Client: My target is a MoaD/ThiS family protein from Caulobacterales.

Target sequence: MDERRRGRELAADLRPSAGNLLRRGGAPRMISVFVPSQLTAYTGGVTRVQAQGGTVGAVLDDLDRAYPGLKFRVIDEQDRVRRHMRLFVGQEETRDVRRSIAPGEELLIFGALSGG

Starting minibinder: EEEEEEEEFFDEELTEEEAQERYDQLEDALYVFLVLLKNNRKKLSDKEYKKFMKKYKKIKKNLKKAKHDNEAYKKLVKKIDKLFEKLLKLIKKQ

Structure prediction before any mutation:
């Protein structure tokens, strides 16, 4: 099933490799995501959610897994941010789903106020 | 066949639900702006930061007026859009 159910005492079974100690890839990136009021119907009324991912696209994929349909309100089938949507990561706006998201940064999803 | 769409203005009333939705959208925009402003604090002089904060607070104080007043809503939308544009332009010069 999932690892949460089996995680209690599995740490003792890990056997590190001798010789080359490589830095393992980082822990799952938990990213705070702000969901605008226009889209909170997908999240059950919650405006701040957590998602995993190292890029905008990966976070949106994870959000869609938890909240089916949310991704396609934000990007189209070609991974382009929809015209009426604006995305912000940390300090800047982006329309590129490949934009990386560092630990501690947030993804802010915002619908443009002007209707068109 | 080029009849103009009639612009009936006597149905300008907003339901309370519609008014609340508009209000929530303005609040969302101000929240996102505030987060961006604070995240970019180091890129701003004290004067610039105080000026943005002053404009932010002025808009926030007028939110209730925009809830049921269509013209006030349109004005606040434009002010918020300009506020975003100014901040983003300034931080892009990094």
């Amino acid at each position: 099933m999932d690892e949460r159910r089996r995680g209690r005492e599995l740490a003792a079974d890990l056997r590190p490799s001798a010789g080359n100690l490589l830095r393992r890839g980082g822990a799952p990136r938990m990213i705070s995501v702000f969901v605008p009021s226009q889209l909170t119907a997908y999240t059950g009324g919650v405006t701040r959610v957590q998602a995993q991912g190292g890029t905008v696209g990966a976070v949106l994929d994870d959000l869609d897994r938890a909240y089916p349909g949310l991704k396609f309100r934000v990007i189209d089938e070609q991974d382009r941010v929809r015209r009426h949507m604006r995305l912000f990561v940390g300090q800047e706006e982006t329309r590129d789903v490949r934009r990386s998201i560092a630990p501690g940064e947030e993804l802010l999803i915002f619908g443009a106020l002007s209707g068109g | 066949e080029e009849e103009e769409e009639e612009e009936e203005f006597f149905d300008e009333e907003l339901t309370e639900e519609e008014a609340q939705e508009r209000y929530d959208q303005l609040e969302d925009a101000l929240y996102v702006f505030l987060v961006l402003l604070k995240n970019n604090r180091k890129k701003l002089s004290d004067k610039e930061y105080k000026k943005f904060m002053k404009k932010y607070k002025k808009i926030k104080k007028n939110l209730k007026k925009a809830k049921h007043d269509n013209e006030a809503y349109k004005k606040l939308v434009k002010k918020i859009d300009k506020l975003f544009e100014k901040l983003l332009k300034l931080i892009k010069k990094q």

Consultant: Every structure and binding outcome here comes from computation rather than experiment.

Client: Binder Y31 rests against target F34 and hydrogen-bonds to target R48. Can you tell me whether Y31E damages the interface?

Consultant: No, it likely benefits binding. E31 keeps the F34 contact but loses the hydrogen bond, while binder L36 and I91 now reach target L108 and Q91, respectively. A negative charge plausibly suits the neighborhood of the positive R48. This variant becomes the parent sequence, on which new replacements are made.

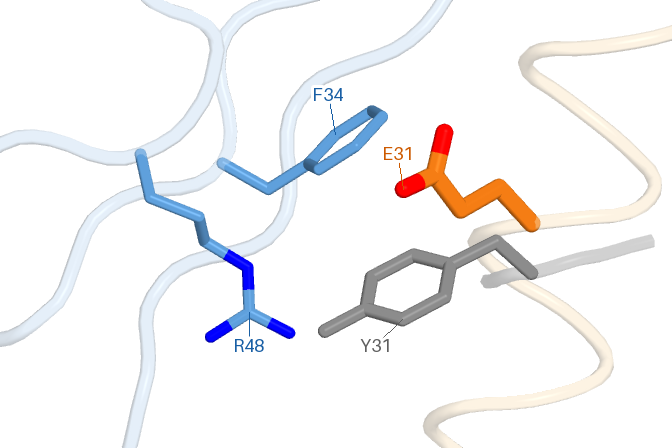
Y31E beside target F34 and R48, with the old side chain gray, the new one orange and target residues blue. In every panel, a dashed line is a polar contact in that particular model; the text goes by what most predictions agree on, which may be fewer bonds.

Client: Binder E3, in a loop, has no stable target contact, and N40 only grazes target Q91. Up, down or flat: how does E3D/N40Y affect binding?

Consultant: Up, by prediction. Y40 settles against Q91, binder D24 meets target S37, and D3 stays off the interface. The larger ring probably spans a gap to the target loop, though neither replacement is tested alone. Both join the parent sequence.

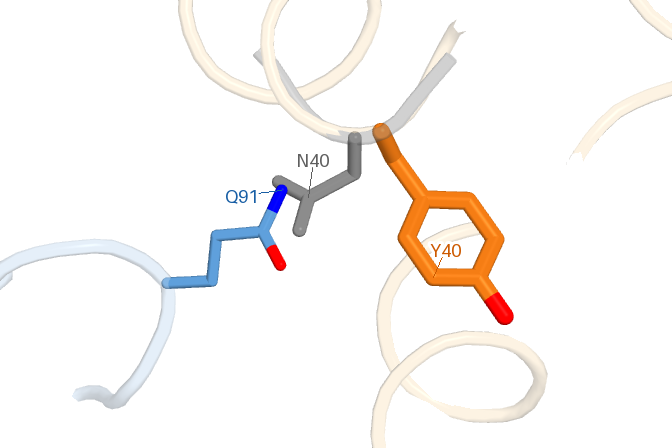
N40Y beside target Q91.

Client: Binder D24 touches target S37, V35 touches target L108, and I91 touches target Q91. D24N/V35T/I91L: good idea or bad idea?

Consultant: Good idea; predicted affinity rises. T35 keeps L108 and hydrogen-bonds to target R48, L91 adds a bond from its backbone to Q91, and N24 eases away from S37. Binder N39 also bonds to target E106, and binder Y40 to the Q91 backbone. Threonine's methyl and hydroxyl seem suited to a partly greasy, partly polar spot, but the credit cannot be divided. All three enter the parent sequence.

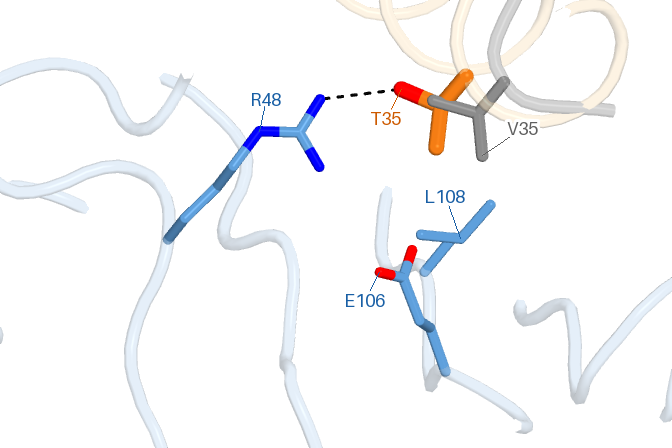
V35T among target R48, E106 and L108.

Client: Binder V77, in helix 4, leans on target L113, while F33 and Q94 make no lasting contact. Does F33Y/V77R/Q94N damage the interface?

Consultant: Yes, binding likely suffers, so the parent sequence stays. R77 touches target L113 and S114, and the other two remain uninvolved. Putting a charge beside a hydrophobic leucine is the probable cost, although this variant doesn't isolate it.

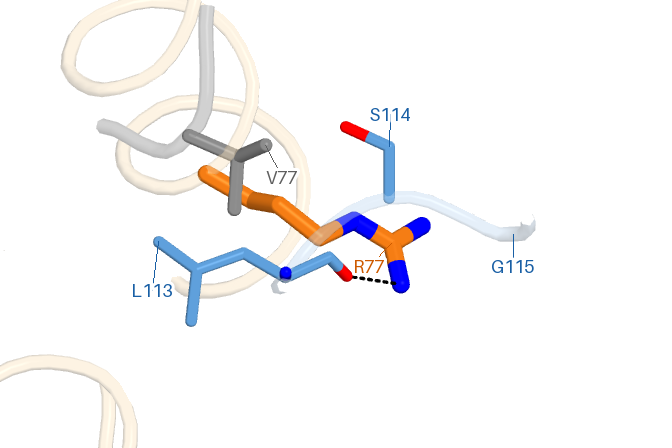
V77R near target L113, S114 and G115.

Client: Binder N24 skims target S37, Y40 lies against target G90 and Q91 and bonds to the latter's backbone, and L88 touches target F88. Is N24Q/Y40H/L88W up, down or flat?

Consultant: Sharply down in the predictions, and it is dropped. H40 keeps only its packing against Q91, W88 leaves F88 for target Q91 and E92, and Q24 still skims S37. The smaller ring at 40, an oversized one at 88, or both may be responsible.

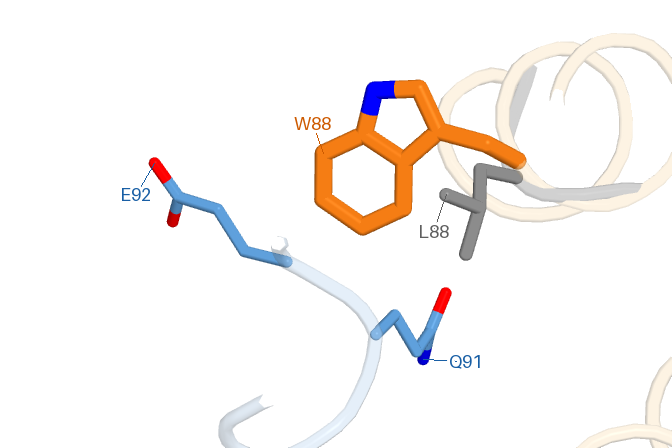
L88W near target Q91 and E92, with the old binder overlaid on the new pose.

Client: Binder Q25 brushes target Q38, A112 and L113, and L36 sits on target F88 and L108. Q25L/L36I: good or bad for binding?

Consultant: Neither, really; predicted binding holds steady, and the parent sequence stands. L25 meets target G111, and I36 keeps both hydrophobic partners. Binder Y40 and L91 lose their hydrogen bonds to target Q91, so those bonds may be dispensable, or offset by the new packing.

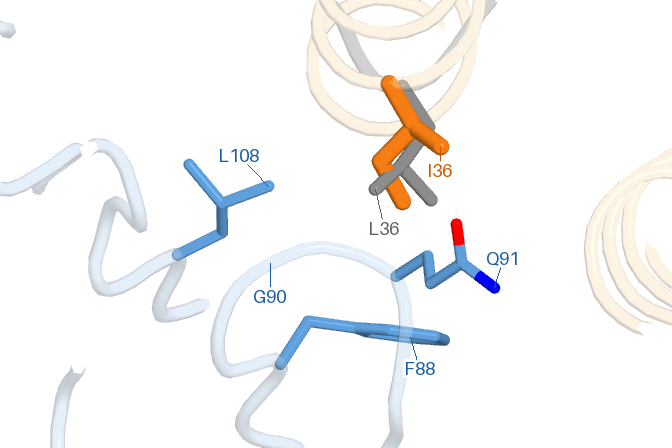
L36I among target F88, G90, Q91 and L108.

Client: Binder D28 contacts target P36 and S37, hydrogen-bonding to the serine's backbone and side chain. Binder F84 lies against target F88 and F110. Would D28S/F84L harm the interface?

Consultant: Yes, binding likely suffers greatly, and neither replacement is kept. S28 retains P36 and the backbone bond but loses the side-chain bond, while L84 reaches only F110. Serine probably cannot match a carboxylate's grip on S37, though the smaller residue at 84 could contribute.

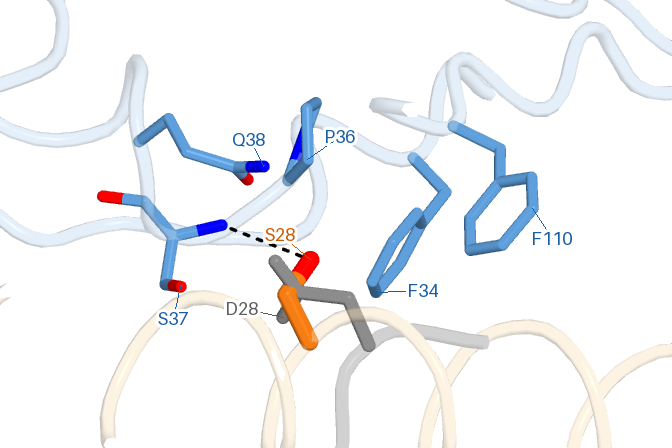
D28S with target F34, P36, S37, Q38 and F110.

Client: Binder R22 has no regular partner, and Q25 lightly touches target Q38, A112 and L113. Up, down or flat for R22Q/Q25L?

Consultant: Flat, as modelled, so it isn't adopted. Q22 makes no contact, L25 again finds target G111, and binder Y73 bonds to the L113 backbone. Leucine at 25 seems tolerated but unrewarded in both variants that carry it.

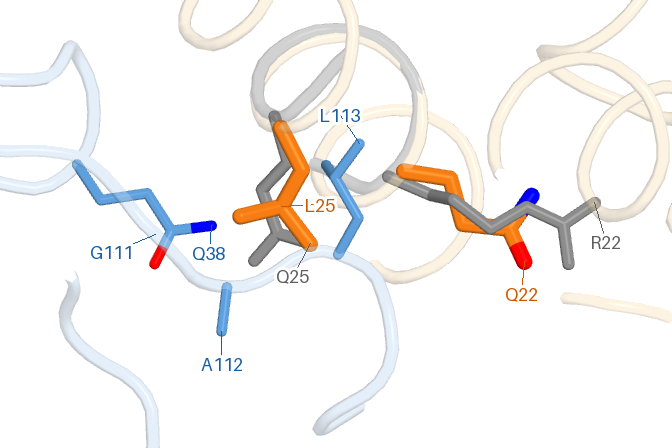
R22Q/Q25L with target Q38, G111, A112 and L113.

Client: Binder loop residue E12 is off the interface, and K92 just reaches target Q91. Is E12P/K92R a good idea or a bad one?

Consultant: Neither; expected binding is about the same, and the parent sequence remains. P12 is still uninvolved and R92 still only grazes Q91, so the target probably sees little difference.

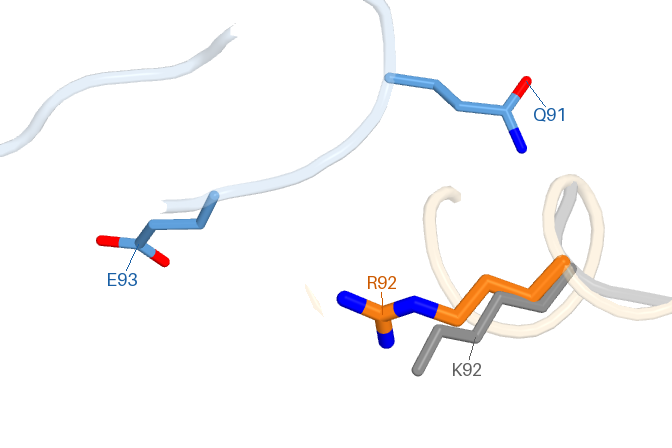
K92R near target Q91 and E93.

Client: Binder K79 has no persistent contact with the target. Could you tell me whether K79R hurts the interface?

Consultant: No, binding likely holds. R79 has no partner either, and keeping a positive charge away from the interface presumably changes little. It isn't carried forward.

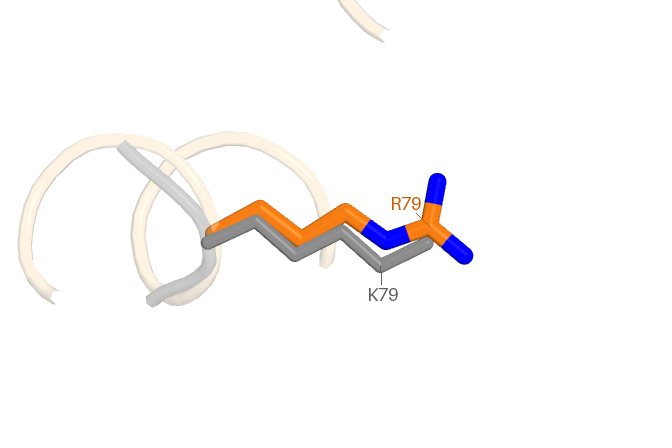
K79R, with no target residue near enough to draw.

Client: Binder Y40 covers target G90 and Q91, bonding to the Q91 backbone, and F84 meets target F88 and F110. Does Y40F/F84W send binding up, down or nowhere?

Consultant: Far down, by prediction, so it is set aside. Both new rings keep their packing partners, but F40, lacking a hydroxyl, loses the hydrogen bond. That bond also vanishes in Q25L/L36I without a net penalty, so I suspect tryptophan's bulk at 84. The contacts alone don't explain so large a drop.

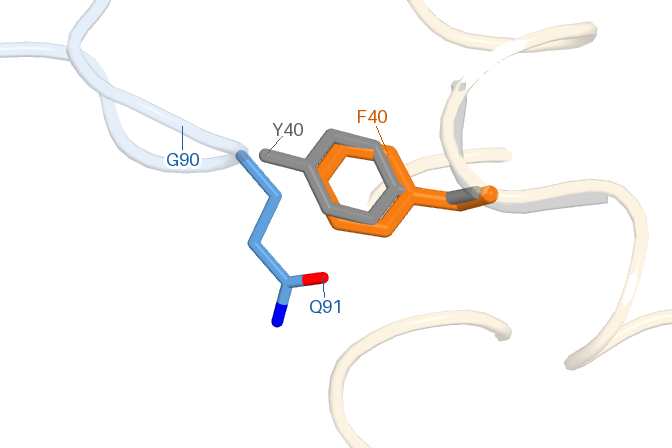
Y40F beside target G90 and Q91.

Client: Binder L36 nestles against target F88 and L108. L36I alone: good idea or bad?

Consultant: Neither; modelled binding holds steady, and the parent sequence keeps leucine. I36 retains both partners and adds target Q91, suggesting that either isomer fits this hydrophobic patch. Binder Y40 again loses its bond to the Q91 backbone at no evident cost.

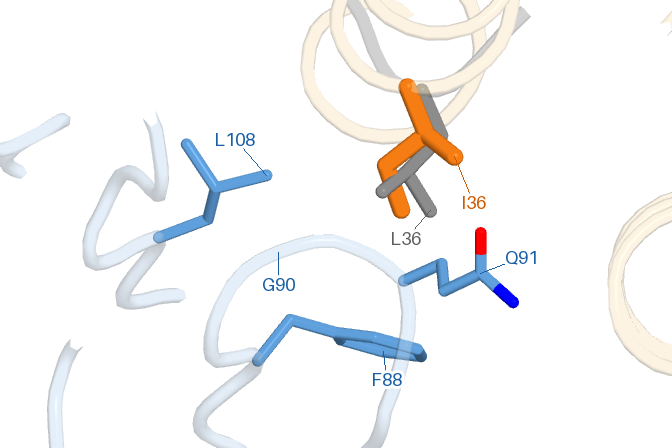
L36I with target F88, G90, Q91 and L108.

Client: Binder A29 touches target F110 and L113, and F84 touches target F88 and F110. Does A29V/F84M weaken the interface?

Consultant: No, binding likely holds, though the variant isn't retained. V29 keeps alanine's partners, whereas M84 has no stable target contact. Either the ring at 84 is not essential, or the larger valine compensates at F110.

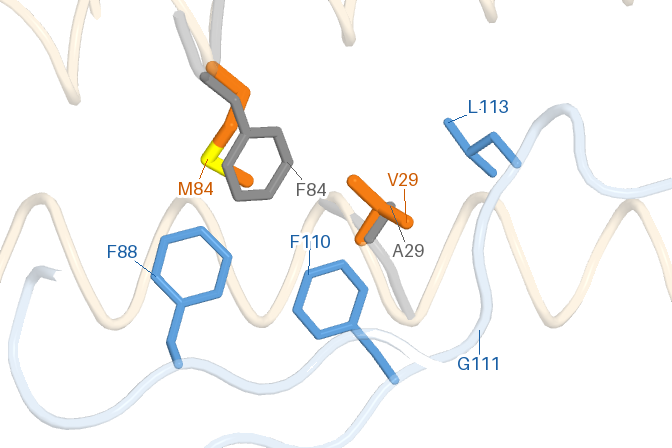
A29V/F84M among target F88, F110, G111 and L113.

Client: Binder L26 rests on target L113, D28 holds target P36 and S37, and K38 has no partner. Up, down or flat for L26Y/D28E/K38R?

Consultant: Steeply down in the predictions, and it is discarded. Y26 and E28 preserve the old contacts and R38 stays free, but the binder shifts on the target. Binder A29 loses L113, and target R48 loses both its salt bridge with binder E31 and its hydrogen bond with binder T35. Longer side chains at 26 or 28 may push helix 2 out of position.

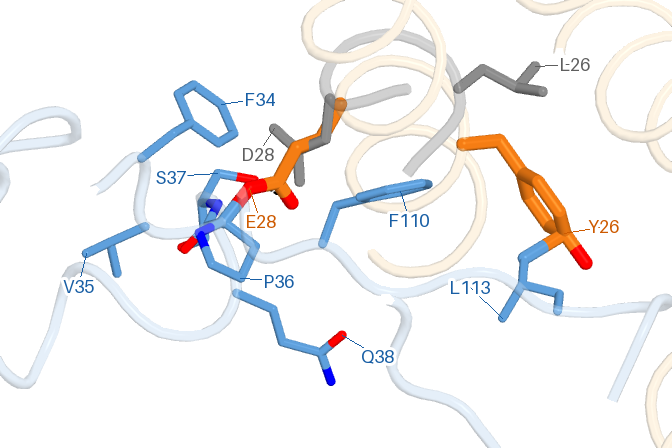
L26Y/D28E with target residues including P36, S37, F110 and L113.

Client: Binder L36 contacts target F88 and L108, and K74 touches the target's terminal G116. Is L36I/K74R good or bad for binding?

Consultant: Neither; computed binding stays level, leaving the parent sequence in place. I36 again adds target Q91 while binder Y40 loses its bond there, and R74 lets go of G116. That contact with the target's tail probably matters little.

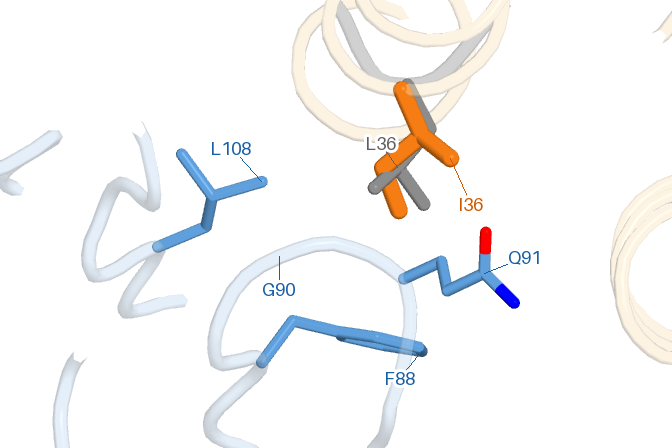
L36I alongside target F88, G90, Q91 and L108.

Client: Binder L26 sits against target L113. Would L26I damage the interface?

Consultant: No, binding likely holds. I26 still meets L113, presumably because it offers a hydrophobic side chain of the same size. The parent sequence is unchanged.

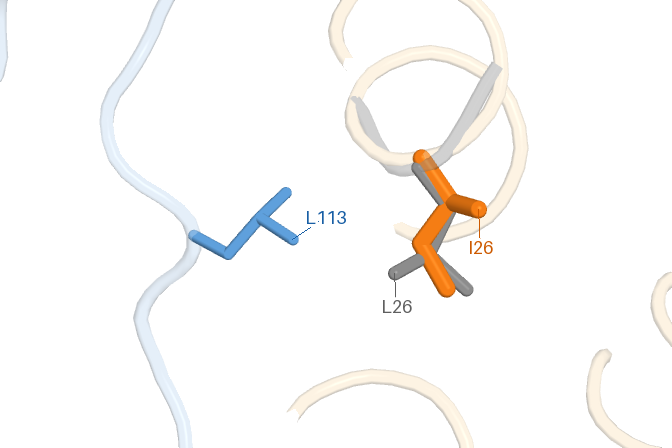
L26I beside target L113.

Client: Binder K38 lacks a lasting contact, while F84 lies on target F88 and F110. How does K38N/F84Y affect binding: up, down or flat?

Consultant: Flat, by prediction, and it isn't kept. N38 stays free, and Y84 keeps both aromatic partners. There appears to be room for an added hydroxyl on this ring.

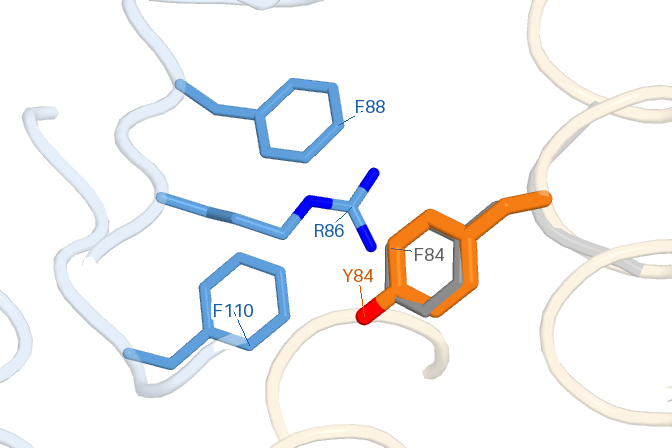
F84Y near target R86, F88 and F110.

Client: Binder L26 touches target L113, K38 is unengaged, and K43 hydrogen-bonds to target Q91. L26H/K38Y/K43R: good idea or bad idea?

Consultant: Bad idea; predicted binding drops. R43 keeps the bond and Y38 makes no contact. H26 moves onto target A112 and bonds to the L113 backbone, while binder A29, V77 and I80 all lose L113. Polar histidine probably disrupts the hydrophobic pocket around that leucine, though it isn't tested alone. New contacts with target S114 and G115 apparently don't compensate.

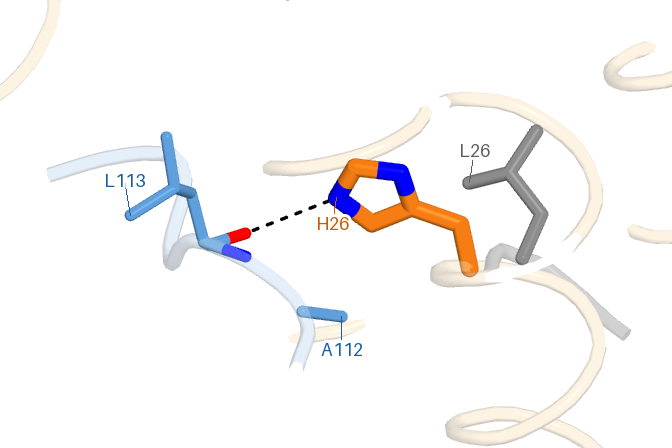
L26H beside target A112 and L113.

Client: Which design comes out best overall?

Consultant: The parent sequence carrying E3D/D24N/Y31E/V35T/N40Y/I91L. It is predicted to bind far better than the starting design, with a confidently modelled interface.

Final sequence: EEDEEEEEFFDEELTEEEAQERYNQLEDALEVFLTLLKNYRKKLSDKEYKKFMKKYKKIKKNLKKAKHDNEAYKKLVKKIDKLFEKLLKLLKKQ

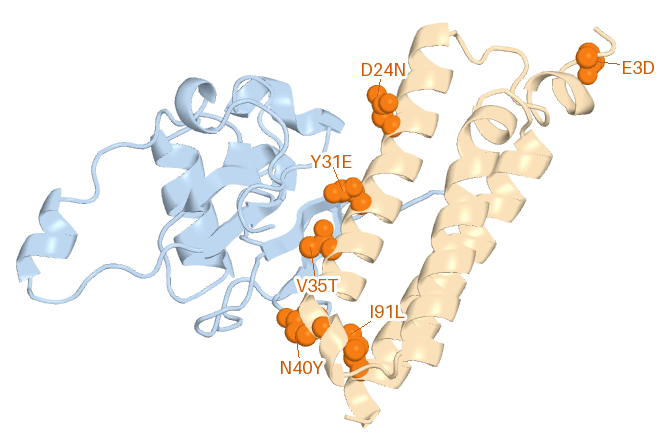
The final complex, with the target pale blue, the binder pale orange and side chains that differ from the start as orange spheres.

Client: What does this target want from a binder?

Consultant: The predictions favor a hydrophobic center built from helices 2 and 4. Binder V32, L36, F84 and L88 cover the target's strand residues F34, F88, L108 and F110, while binder L26, A29, V77 and I80 surround target L113. Isoleucine is tolerated at 26 or 36, and tyrosine or methionine at 84 in the combinations tried.

Around that center, they favor polar groups of the right reach: binder D28 for target S37, E31 and T35 for target R48, and N39 for target E106. Binder Y40 and L91 lie along the target's Q91 loop.

They argue against charged or polar side chains at binder positions 26 and 77, shortening or lengthening D28, swapping Y40 for histidine or phenylalanine, and tryptophan at 84 or 88. Each warning is an inference from variants with several replacements. Conservative changes away from the interface are expected to gain little.